Nanobody variants against the citrate lyase acyl carrier protein

The nanobody covers a helical face of the bacterial citrate lyase acyl carrier protein, where tyrosine, alanine, isoleucine and methionine side chains lie among glutamates and arginines. Binding has not been measured, and every structure and outcome described here is a computed prediction.

Target sequence: MKIASCGTIESNDCLITIKKNHETKIDIESIVYDQFKDQIEKVIQDTLKEMKMHNVHVHIQDKGALDYTIRARLITAIERMEEDHA

Starting nanobody: EVQLVESGGGLVKPGGSLRLSCAASGFTFSRYIMAWFRQAPGKEREFVSAIFRGNFPVYARSVKGRFTISRDNAKNSLYLQMNSLRAEDTAVYYCAADKPQFFDDDPNDWSYWGQGTLVTVSS

This is the structural model for those sequences.
């Protein structure tokens, strides 16, 4: 499977979807987009860098998740995507 | 039988440090997410920190920068180094384990728990 996801669109959560891509792309949908878009993007970028992920498309549907929840959902989605490539 | 046994709690002055340990048995330690939760008197149990199978840590905002989670898969042990302790860190600290597909900061969603170790931060 080339696409993996983690999380929910429930309140205080987020749904992260990730797939391989020709370049890294981060698409953010958030109920707090105007206030926190840069902070959400930074959490995603930092997590991708730490996990040495490149050439991925990340889509987040955020319903007010805390930064550590966003990070945790992204780590899990990456792990699911990598397991499916075996 | 799964067992998680915490140790290292005690009394410490504000600004001090403590290191908690959790010894695990009865499951394949390296395949699990390990976590610390805490419960202060009169409050609900709350998420402190977790560490994924690949050694990727996650921290609650209130402890990030002060606490460091680590694991030793060879010793089946989880650790929490707590620095710059504050009075609000006073709590019983619990070790928890779950499979990696379901990280959640809700304690009701975690499968395995230790008995807890008391940390008191007081002048």
């Amino acid at each position: 499977m080339k696409i993996a996801s983690c999380g929910t669109i429930e309140s205080n959560d987020c749904l992260i979807t990730i797939k391989k891509n020709h370049e890294t792309k981060i698409d953010i949908e958030s109920i707090v987009y105007d206030q926190f878009k840069d902070q959400i993007e930074k959490v995603i970028q930092d997590t991708l860098k730490e996990m040495k992920m490149h050439n991925v498309h990340v889509h987040i549907q955020d319903k007010g998740a805390l930064d550590y929840t966003i990070r945790a959902r992204l780590i899990t989605a990456i792990e699911r995507m990598e397991e499916d490539h075996a | 039988e799964v067992q998680l046994v915490e140790s290292g709690g005690g009394l410490v002055k504000p600004g001090g440090s403590l290191r908690l340990s959790c010894a695990a048995s009865g499951f394949t330690f390296s395949r699990y997410i390990m976590a610390w939760f805490r419960q202060a008197p009169g409050k609900e149990r709350e998420f402190v920190s977790a560490i994924f199978r690949g050694n990727f840590p996650v921290y609650a905002r209130s402890v990030k920068g002060r606490f460091t989670i680590s694991r030793d898969n060879a010793k089946n042990s989880l650790y929490l180094q707590m620095n710059s302790l504050r009075a609000e860190d006073t709590a019983v600290y619990y070790c928890a384990a779950d499979k990696p597909q379901f990280f959640d900061d809700d304690p009701n969603d975690w499968s395995y728990w230790g008995q807890g170790t008391l940390v008191t931060v007081s002048s």

Residues are numbered sequentially along each chain, with no antibody numbering scheme. The starting binder meets the target through CDR2, CDR3 and framework residue Phe47. Each step makes substitutions in the parent, the best design so far, and is compared with it.

Step 1 puts methionine in place of Val58 in CDR2 and valine in place of Phe103 in CDR3. Both original residues rest against the target's Tyr68 and Ala72; Val58 also touches target Arg71, and Phe103 has a backbone hydrogen bond to target Arg73. If we introduce the pair, predicted binding is far looser, and the parent stays. The variant has no reliable placement, perhaps because a longer side chain and a smaller one fit this shared patch poorly.

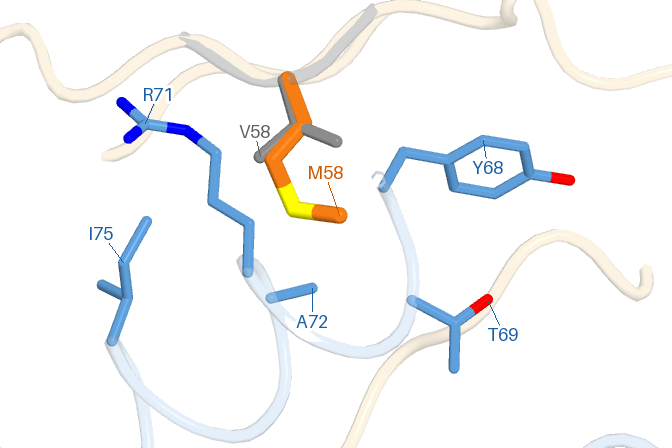
Methionine in place of binder Val58 is laid onto the parent's pose, with the old side chain gray, the new one orange and target residues, including Tyr68, Arg71 and Ala72, blue. Dashes in these pictures mark polar contacts in a single prediction; the discussion ignores those that don't recur across predictions.

Step 2 tries isoleucine in place of Phe56, a CDR2 residue lying against target Glu50 and Met51, and histidine in place of Phe102, a CDR3 residue that grazes target Arg80. The substitutions are predicted to leave affinity about the same and are not carried forward. Ile56 keeps only the Met51 contact, while His102 still grazes Arg80. Binder Phe52 loses target Ala72, but binder Gln101 settles against target Arg80 and binder Asp104 forms a salt bridge with target Arg73, so gains may offset losses.

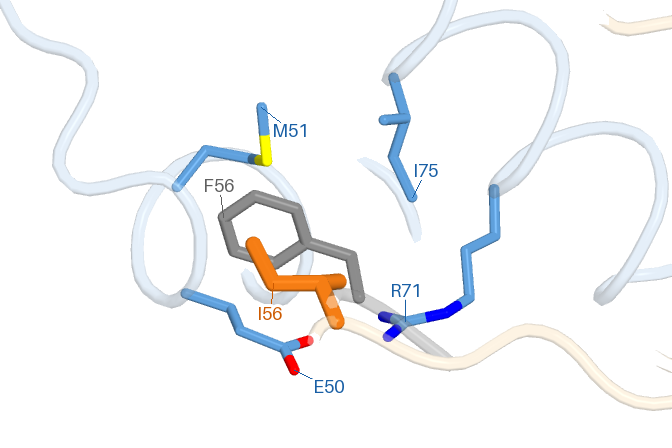
Isoleucine in place of binder Phe56 is shown with target Glu50, Met51 and Ile75.

Step 3 has tyrosine in place of Phe52 in CDR2 and lysine in place of Asp105 in CDR3. Phe52 covers the target's Ala72 and Ile75, and Asp105 both leans on and hydrogen-bonds to the target's Tyr68. Taken together, the substitutions appear to disfavor predicted binding strongly. No dependable complex emerges. A hydroxyl may be hard to bury here, and lysine cannot accept a hydrogen bond as aspartate can, so either could be responsible.

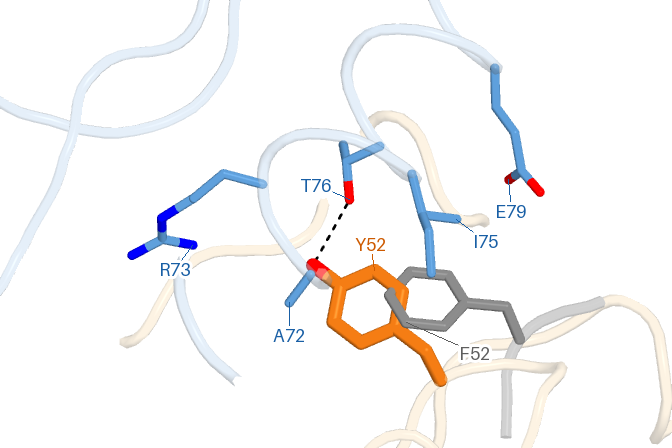
Tyrosine in place of binder Phe52 is shown with target Ala72, Ile75 and Thr76.

Step 4 alters the same contacts, with isoleucine in place of Phe52 and threonine in place of Asp105. With these introduced, we see much looser modelled binding. The binder's position is uncertain; these branched side chains may lack the reach of the ring and the carboxylate.

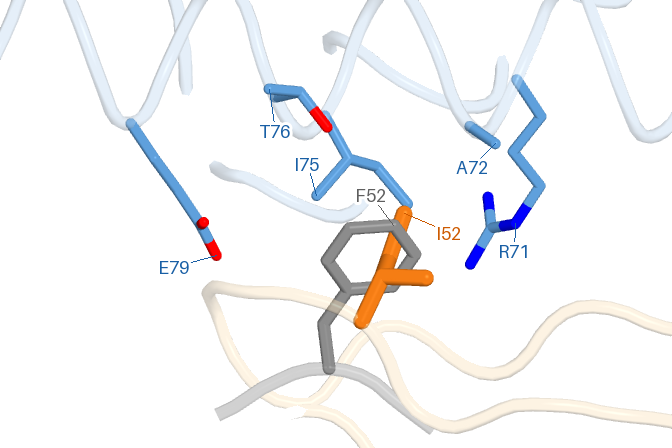
Isoleucine in place of binder Phe52 is laid onto the parent's pose beside target Ala72, Ile75 and Thr76.

Step 5 uses valine in place of Phe52, over target Ala72 and Ile75, and glutamate in place of Gln101, a CDR3 residue with a backbone hydrogen bond to target Arg80. The pair severely compromises predicted affinity. There is no trustworthy structure to inspect. Valine plausibly leaves nonpolar surface uncovered, though the glutamate's share is unknown.

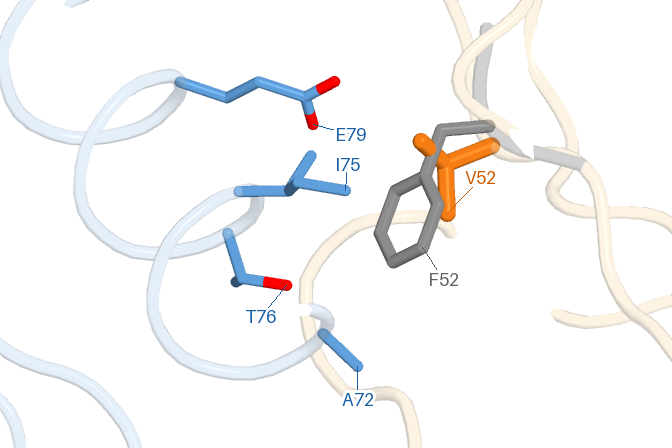
Valine in place of binder Phe52 is overlaid on the parent's pose with target Ala72 and Ile75.

Step 6 places aspartate in place of Phe103, which contacts the target's Tyr68, Ala72 and Arg73. Taken on its own, this appears to disfavor computed binding heavily. The variant finds no convincing position, probably because a small charged group cannot replace a ring packed against tyrosine and alanine.

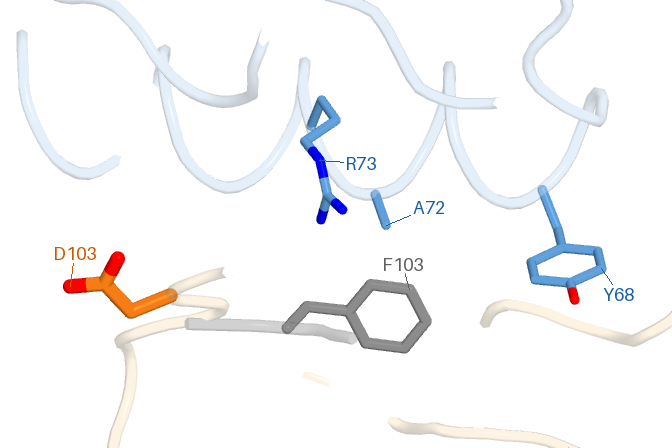
Aspartate in place of binder Phe103 is laid onto the parent's pose beside target Tyr68, Ala72 and Arg73.

Step 7 puts arginine in place of Phe52, the ring on target Ala72 and Ile75. If we introduce it, expected binding is far looser. The arrangement of the complex is unresolved, and the likely cost is burying a flexible, charged side chain against nonpolar residues.

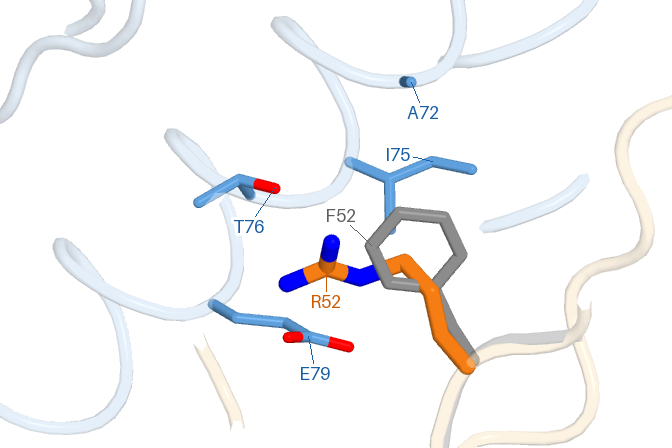
Arginine in place of binder Phe52 is overlaid on the parent's pose with target Ala72, Ile75 and Glu79.

Step 8 tries tyrosine in place of Phe56, which lies against target Glu50 and Met51. The substitution boosts predicted affinity, and this variant becomes the parent. Tyr56 keeps both contacts and also reaches target Ile75. Elsewhere, binder Gln101 gains a hydrogen bond to target Glu83, and binder Val58 loses target Tyr68. Tyrosine probably suits this partly polar site because it preserves the ring while extending it with a polar tip.

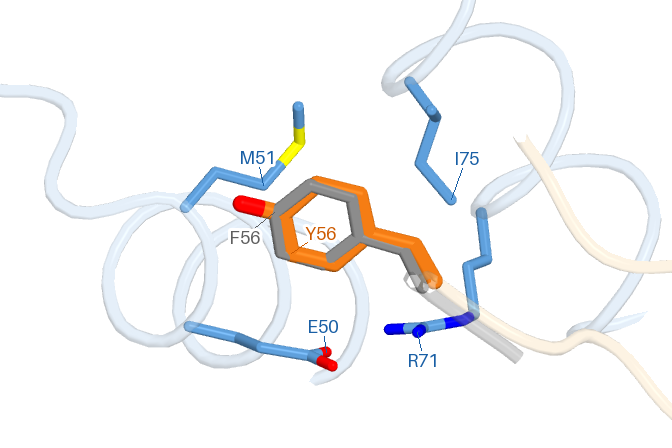
Tyrosine in place of binder Phe56 is shown with target Glu50, Met51 and Ile75.

Step 9 combines leucine in place of Phe52, which in this parent touches target Ala72, Ile75 and Thr76, with glutamate in place of Gly54, a CDR2 residue just brushing target Glu79. Together they appear to disfavor modelled binding sharply. No clear binding mode is found. Leucine may cover the helix less well, and the new glutamate may be repelled by Glu79.

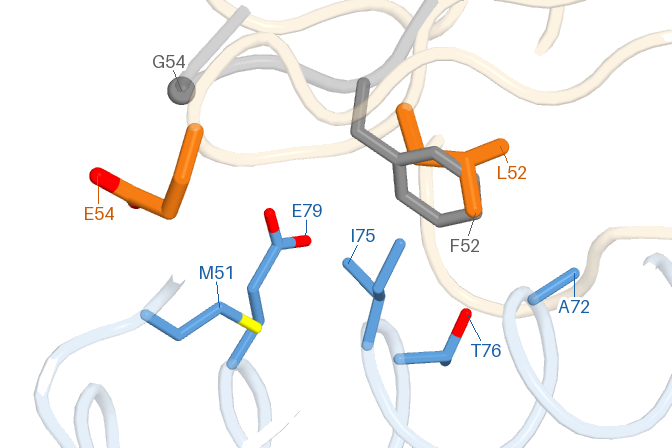
Leucine in place of binder Phe52 and glutamate in place of Gly54 are laid onto the parent's pose near target Ala72, Ile75 and Glu79.

Step 10 again has leucine in place of Phe52 on that patch, now with aspartate in place of Gln101, the hydrogen-bond partner of target Glu83. With both introduced, predicted binding holds roughly steady, and the parent stays. The binder sits differently, however: Leu52 touches target Ile3, while Asp101 makes a backbone-to-backbone hydrogen bond with target Ser5 and a closely packed salt bridge with target Arg80. The result therefore does not show that leucine can do the ring's job at the original site.

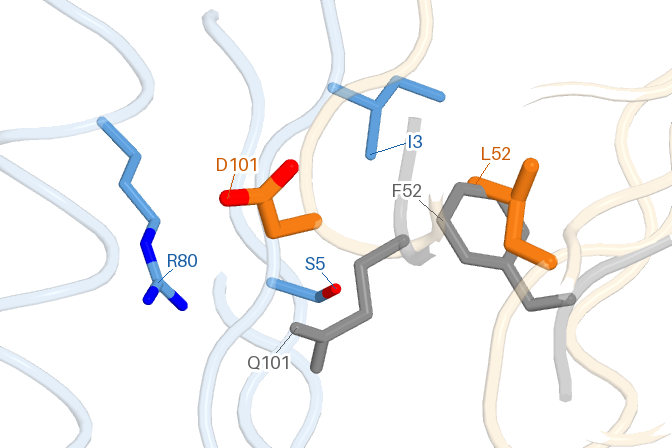
Aspartate in place of binder Gln101 and leucine in place of Phe52 appear with target Ile3, Ser5 and Arg80, with the parent laid onto the new pose.

Step 11 puts serine in place of Gly54, next to target Glu79, and tyrosine in place of Gln101, which bonds to target Glu83. The pair compromises predicted affinity. Ser54 gains a hydrogen bond to Glu79, but Tyr101 gives up the Glu83 bond and only skims target Thr76 and Arg80. That loss, or a cost of replacing glycine in the loop, may outweigh the new bond.

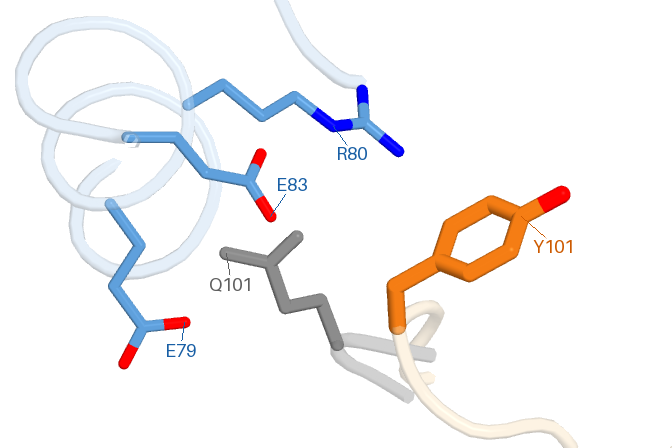
Tyrosine in place of binder Gln101 is shown with target Glu79, Arg80 and Glu83.

Step 12 uses histidine in place of Phe52, over target Ala72, Ile75 and Thr76, and phenylalanine in place of Tyr56, against target Glu50, Met51 and Ile75. Taken as a pair, they appear to disfavor predicted binding greatly. The binder cannot be placed with confidence. Since the starting design docks with Phe56, the smaller, more polar histidine is the likelier cause, although it is not tested alone.

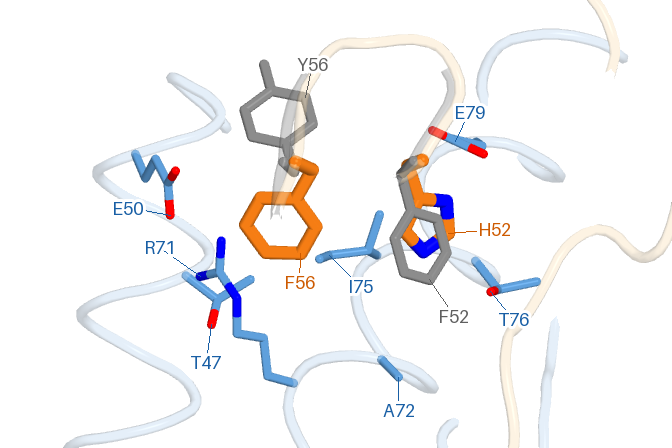
Phenylalanine in place of binder Tyr56 and histidine in place of Phe52 are overlaid on the parent's pose with target Glu50, Ala72 and Ile75.

Step 13 has glycine in place of Asn55, a CDR2 residue with no lasting target contact, and aspartate in place of Gln101, which bonds to target Glu83. If we introduce both, predicted binding is tighter, and the variant becomes the parent. Gly55 stays clear of the target. Asp101 rests on target Thr76 and forms a salt bridge with target Arg80, despite lying near the like-charged target Glu79. Binder Arg31 pairs with target Glu83, while Glu79 takes a salt bridge from binder Arg53 and a backbone hydrogen bond from binder Gly54. Better charge pairing and a more accommodating CDR2 backbone could both contribute.

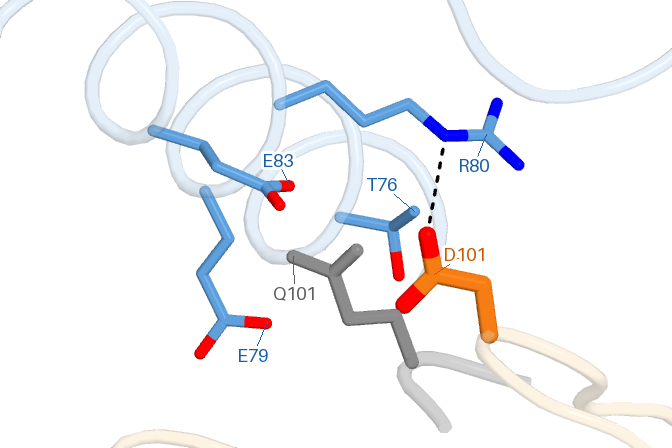
Aspartate in place of binder Gln101 is shown with target Thr76, Glu79 and Arg80.

Step 14 tries alanine in place of Gly54 and leucine in place of Pro57, CDR2 residues with backbone hydrogen bonds to target Glu79 and Arg71 respectively. The substitutions badly compromise computed affinity. The binder shifts to another pose, in which Ala54 touches target Ile9 and has a backbone hydrogen bond to target Gln61, and Leu57 has no stable partner. Glycine and proline both have unusual backbone preferences, so replacing them may reshape the loop.

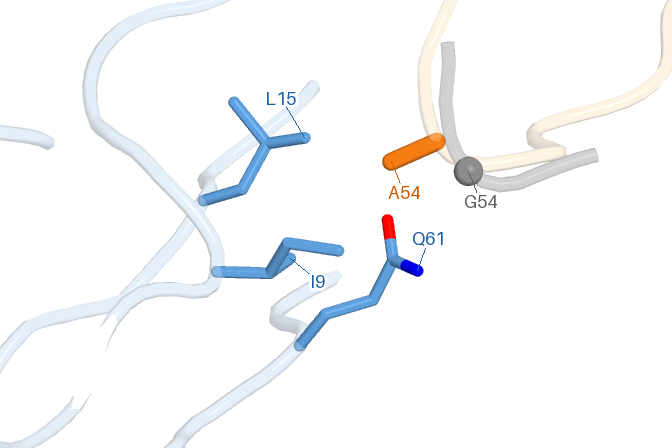
Alanine in place of binder Gly54 appears with target Ile9, Leu15 and Gln61, with the parent laid onto the new pose.

Step 15 puts isoleucine in place of Phe29 and threonine in place of Tyr32, two CDR1 residues without persistent target contacts. Together they appear to favor predicted binding, and both are carried into the new parent. Neither new residue engages the target. The salt bridge from binder Arg31 to target Glu83 disappears, as does the close approach of binder Asp101 to target Glu79. Relief of that repulsion may help, but the contacts do not clearly explain the gain.

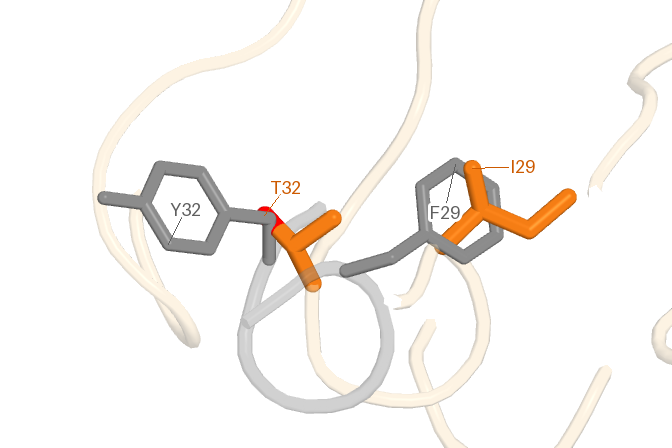
Isoleucine in place of binder Phe29 and threonine in place of Tyr32 are shown, with no target residue near enough to draw.

Step 16 combines proline in place of Arg53, the CDR2 residue forming salt bridges with target Glu79 and Glu83, with glutamate in place of Gly54, which also bonds to Glu79. With these introduced, we see far looser modelled binding. The binder relocates, leaving Pro53 without a consistent contact and Glu54 against target Leu15. Removing a positive charge and adding a negative one probably suits the original acidic patch poorly, and proline may also distort the loop.

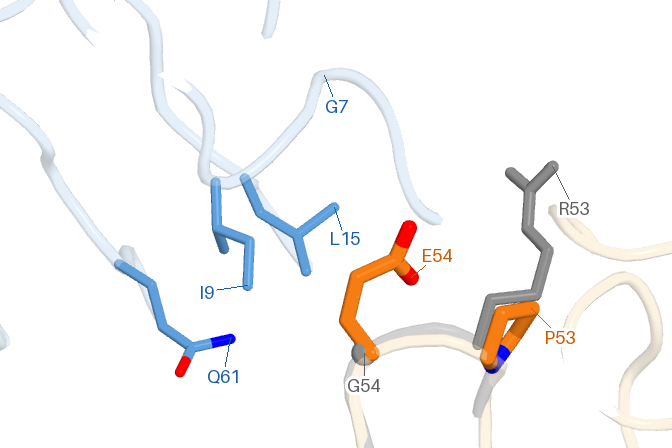
Glutamate in place of binder Gly54 and proline in place of Arg53 appear with target Ile9, Leu15 and Gln61, with the parent laid onto the new pose.

Step 17 has isoleucine in place of Gly54, the backbone hydrogen-bond partner of target Glu79. The substitution greatly compromises expected affinity. Ile54 presses against target Ile75 and Glu79, but the hydrogen bond is gone. The added bulk likely keeps the loop from approaching the helix as it does with glycine.

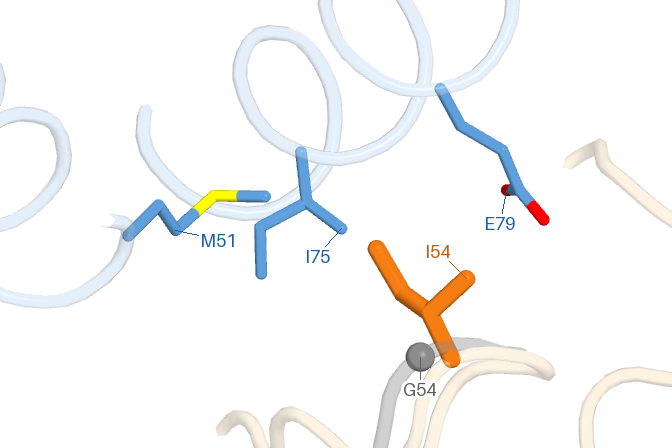
Isoleucine in place of binder Gly54 is shown with target Met51, Ile75 and Glu79.

Step 18 puts leucine in place of Asp105, which lies against target Tyr68 and hydrogen-bonds to it. Taken on its own, this appears to disfavor predicted binding strongly. Leu105 still touches Tyr68 but cannot make the bond, and binder Phe103 loses its contact with the same tyrosine. A new backbone hydrogen bond from binder Asp101 to target Arg80 does not compensate. The aspartate may help hold CDR3 in position around Tyr68.

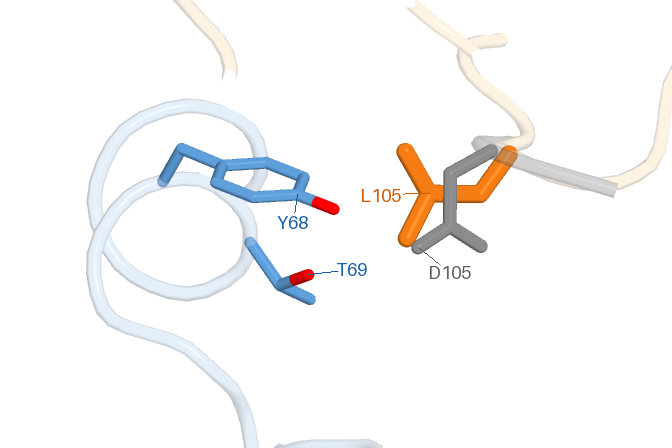
Leucine in place of binder Asp105 is shown with target Tyr68 and Thr69.

The best design overall comes from step 15 and is predicted to bind far better than the start. It carries isoleucine in place of Phe29, threonine in place of Tyr32, glycine in place of Asn55, tyrosine in place of Phe56 and aspartate in place of Gln101.

Final nanobody: EVQLVESGGGLVKPGGSLRLSCAASGFTISRTIMAWFRQAPGKEREFVSAIFRGGYPVYARSVKGRFTISRDNAKNSLYLQMNSLRAEDTAVYYCAADKPDFFDDDPNDWSYWGQGTLVTVSS

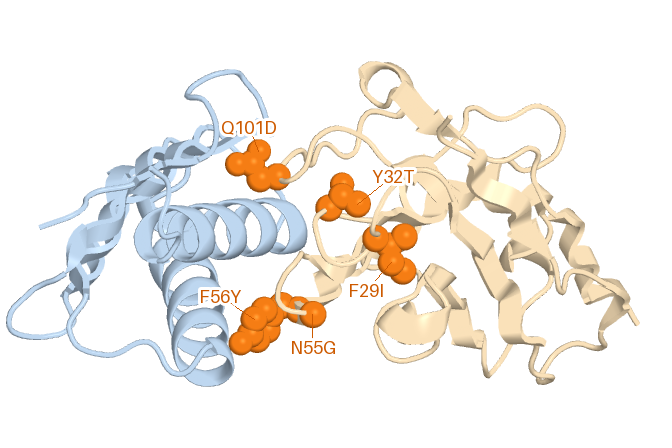
The whole final complex is shown with the target pale blue, the binder pale orange and the side chains that differ from the start as orange spheres.

The predictions favor a binder that covers the target's Tyr68, Ala72 and Ile75 with aromatic rings, here Phe52 and Phe103, joined by Phe47 on Tyr68. At binder position 56 they prefer tyrosine, which spans target Glu50, Met51 and Ile75 and is the only improvement traced to a single substitution. Binder Pro57 and Val58 contact target Arg71, though neither is varied alone. Around this core, the favored design supplies matching polar partners: Arg53 for target Glu79 and Glu83, Asp101 for target Arg80, and Asp105 for target Tyr68. Glycine is preferred at binder position 54, where it makes a backbone hydrogen bond to target Glu79.

The predictions argue against charge at binder positions 52 and 103, bulk at 54 and a nonpolar replacement at 105. Paired substitutions also suggest avoiding smaller side chains at 52 and 103 and negative charge at 54. No variant lacking binder Phe52 reliably keeps the original pose, so that ring is the first feature to preserve.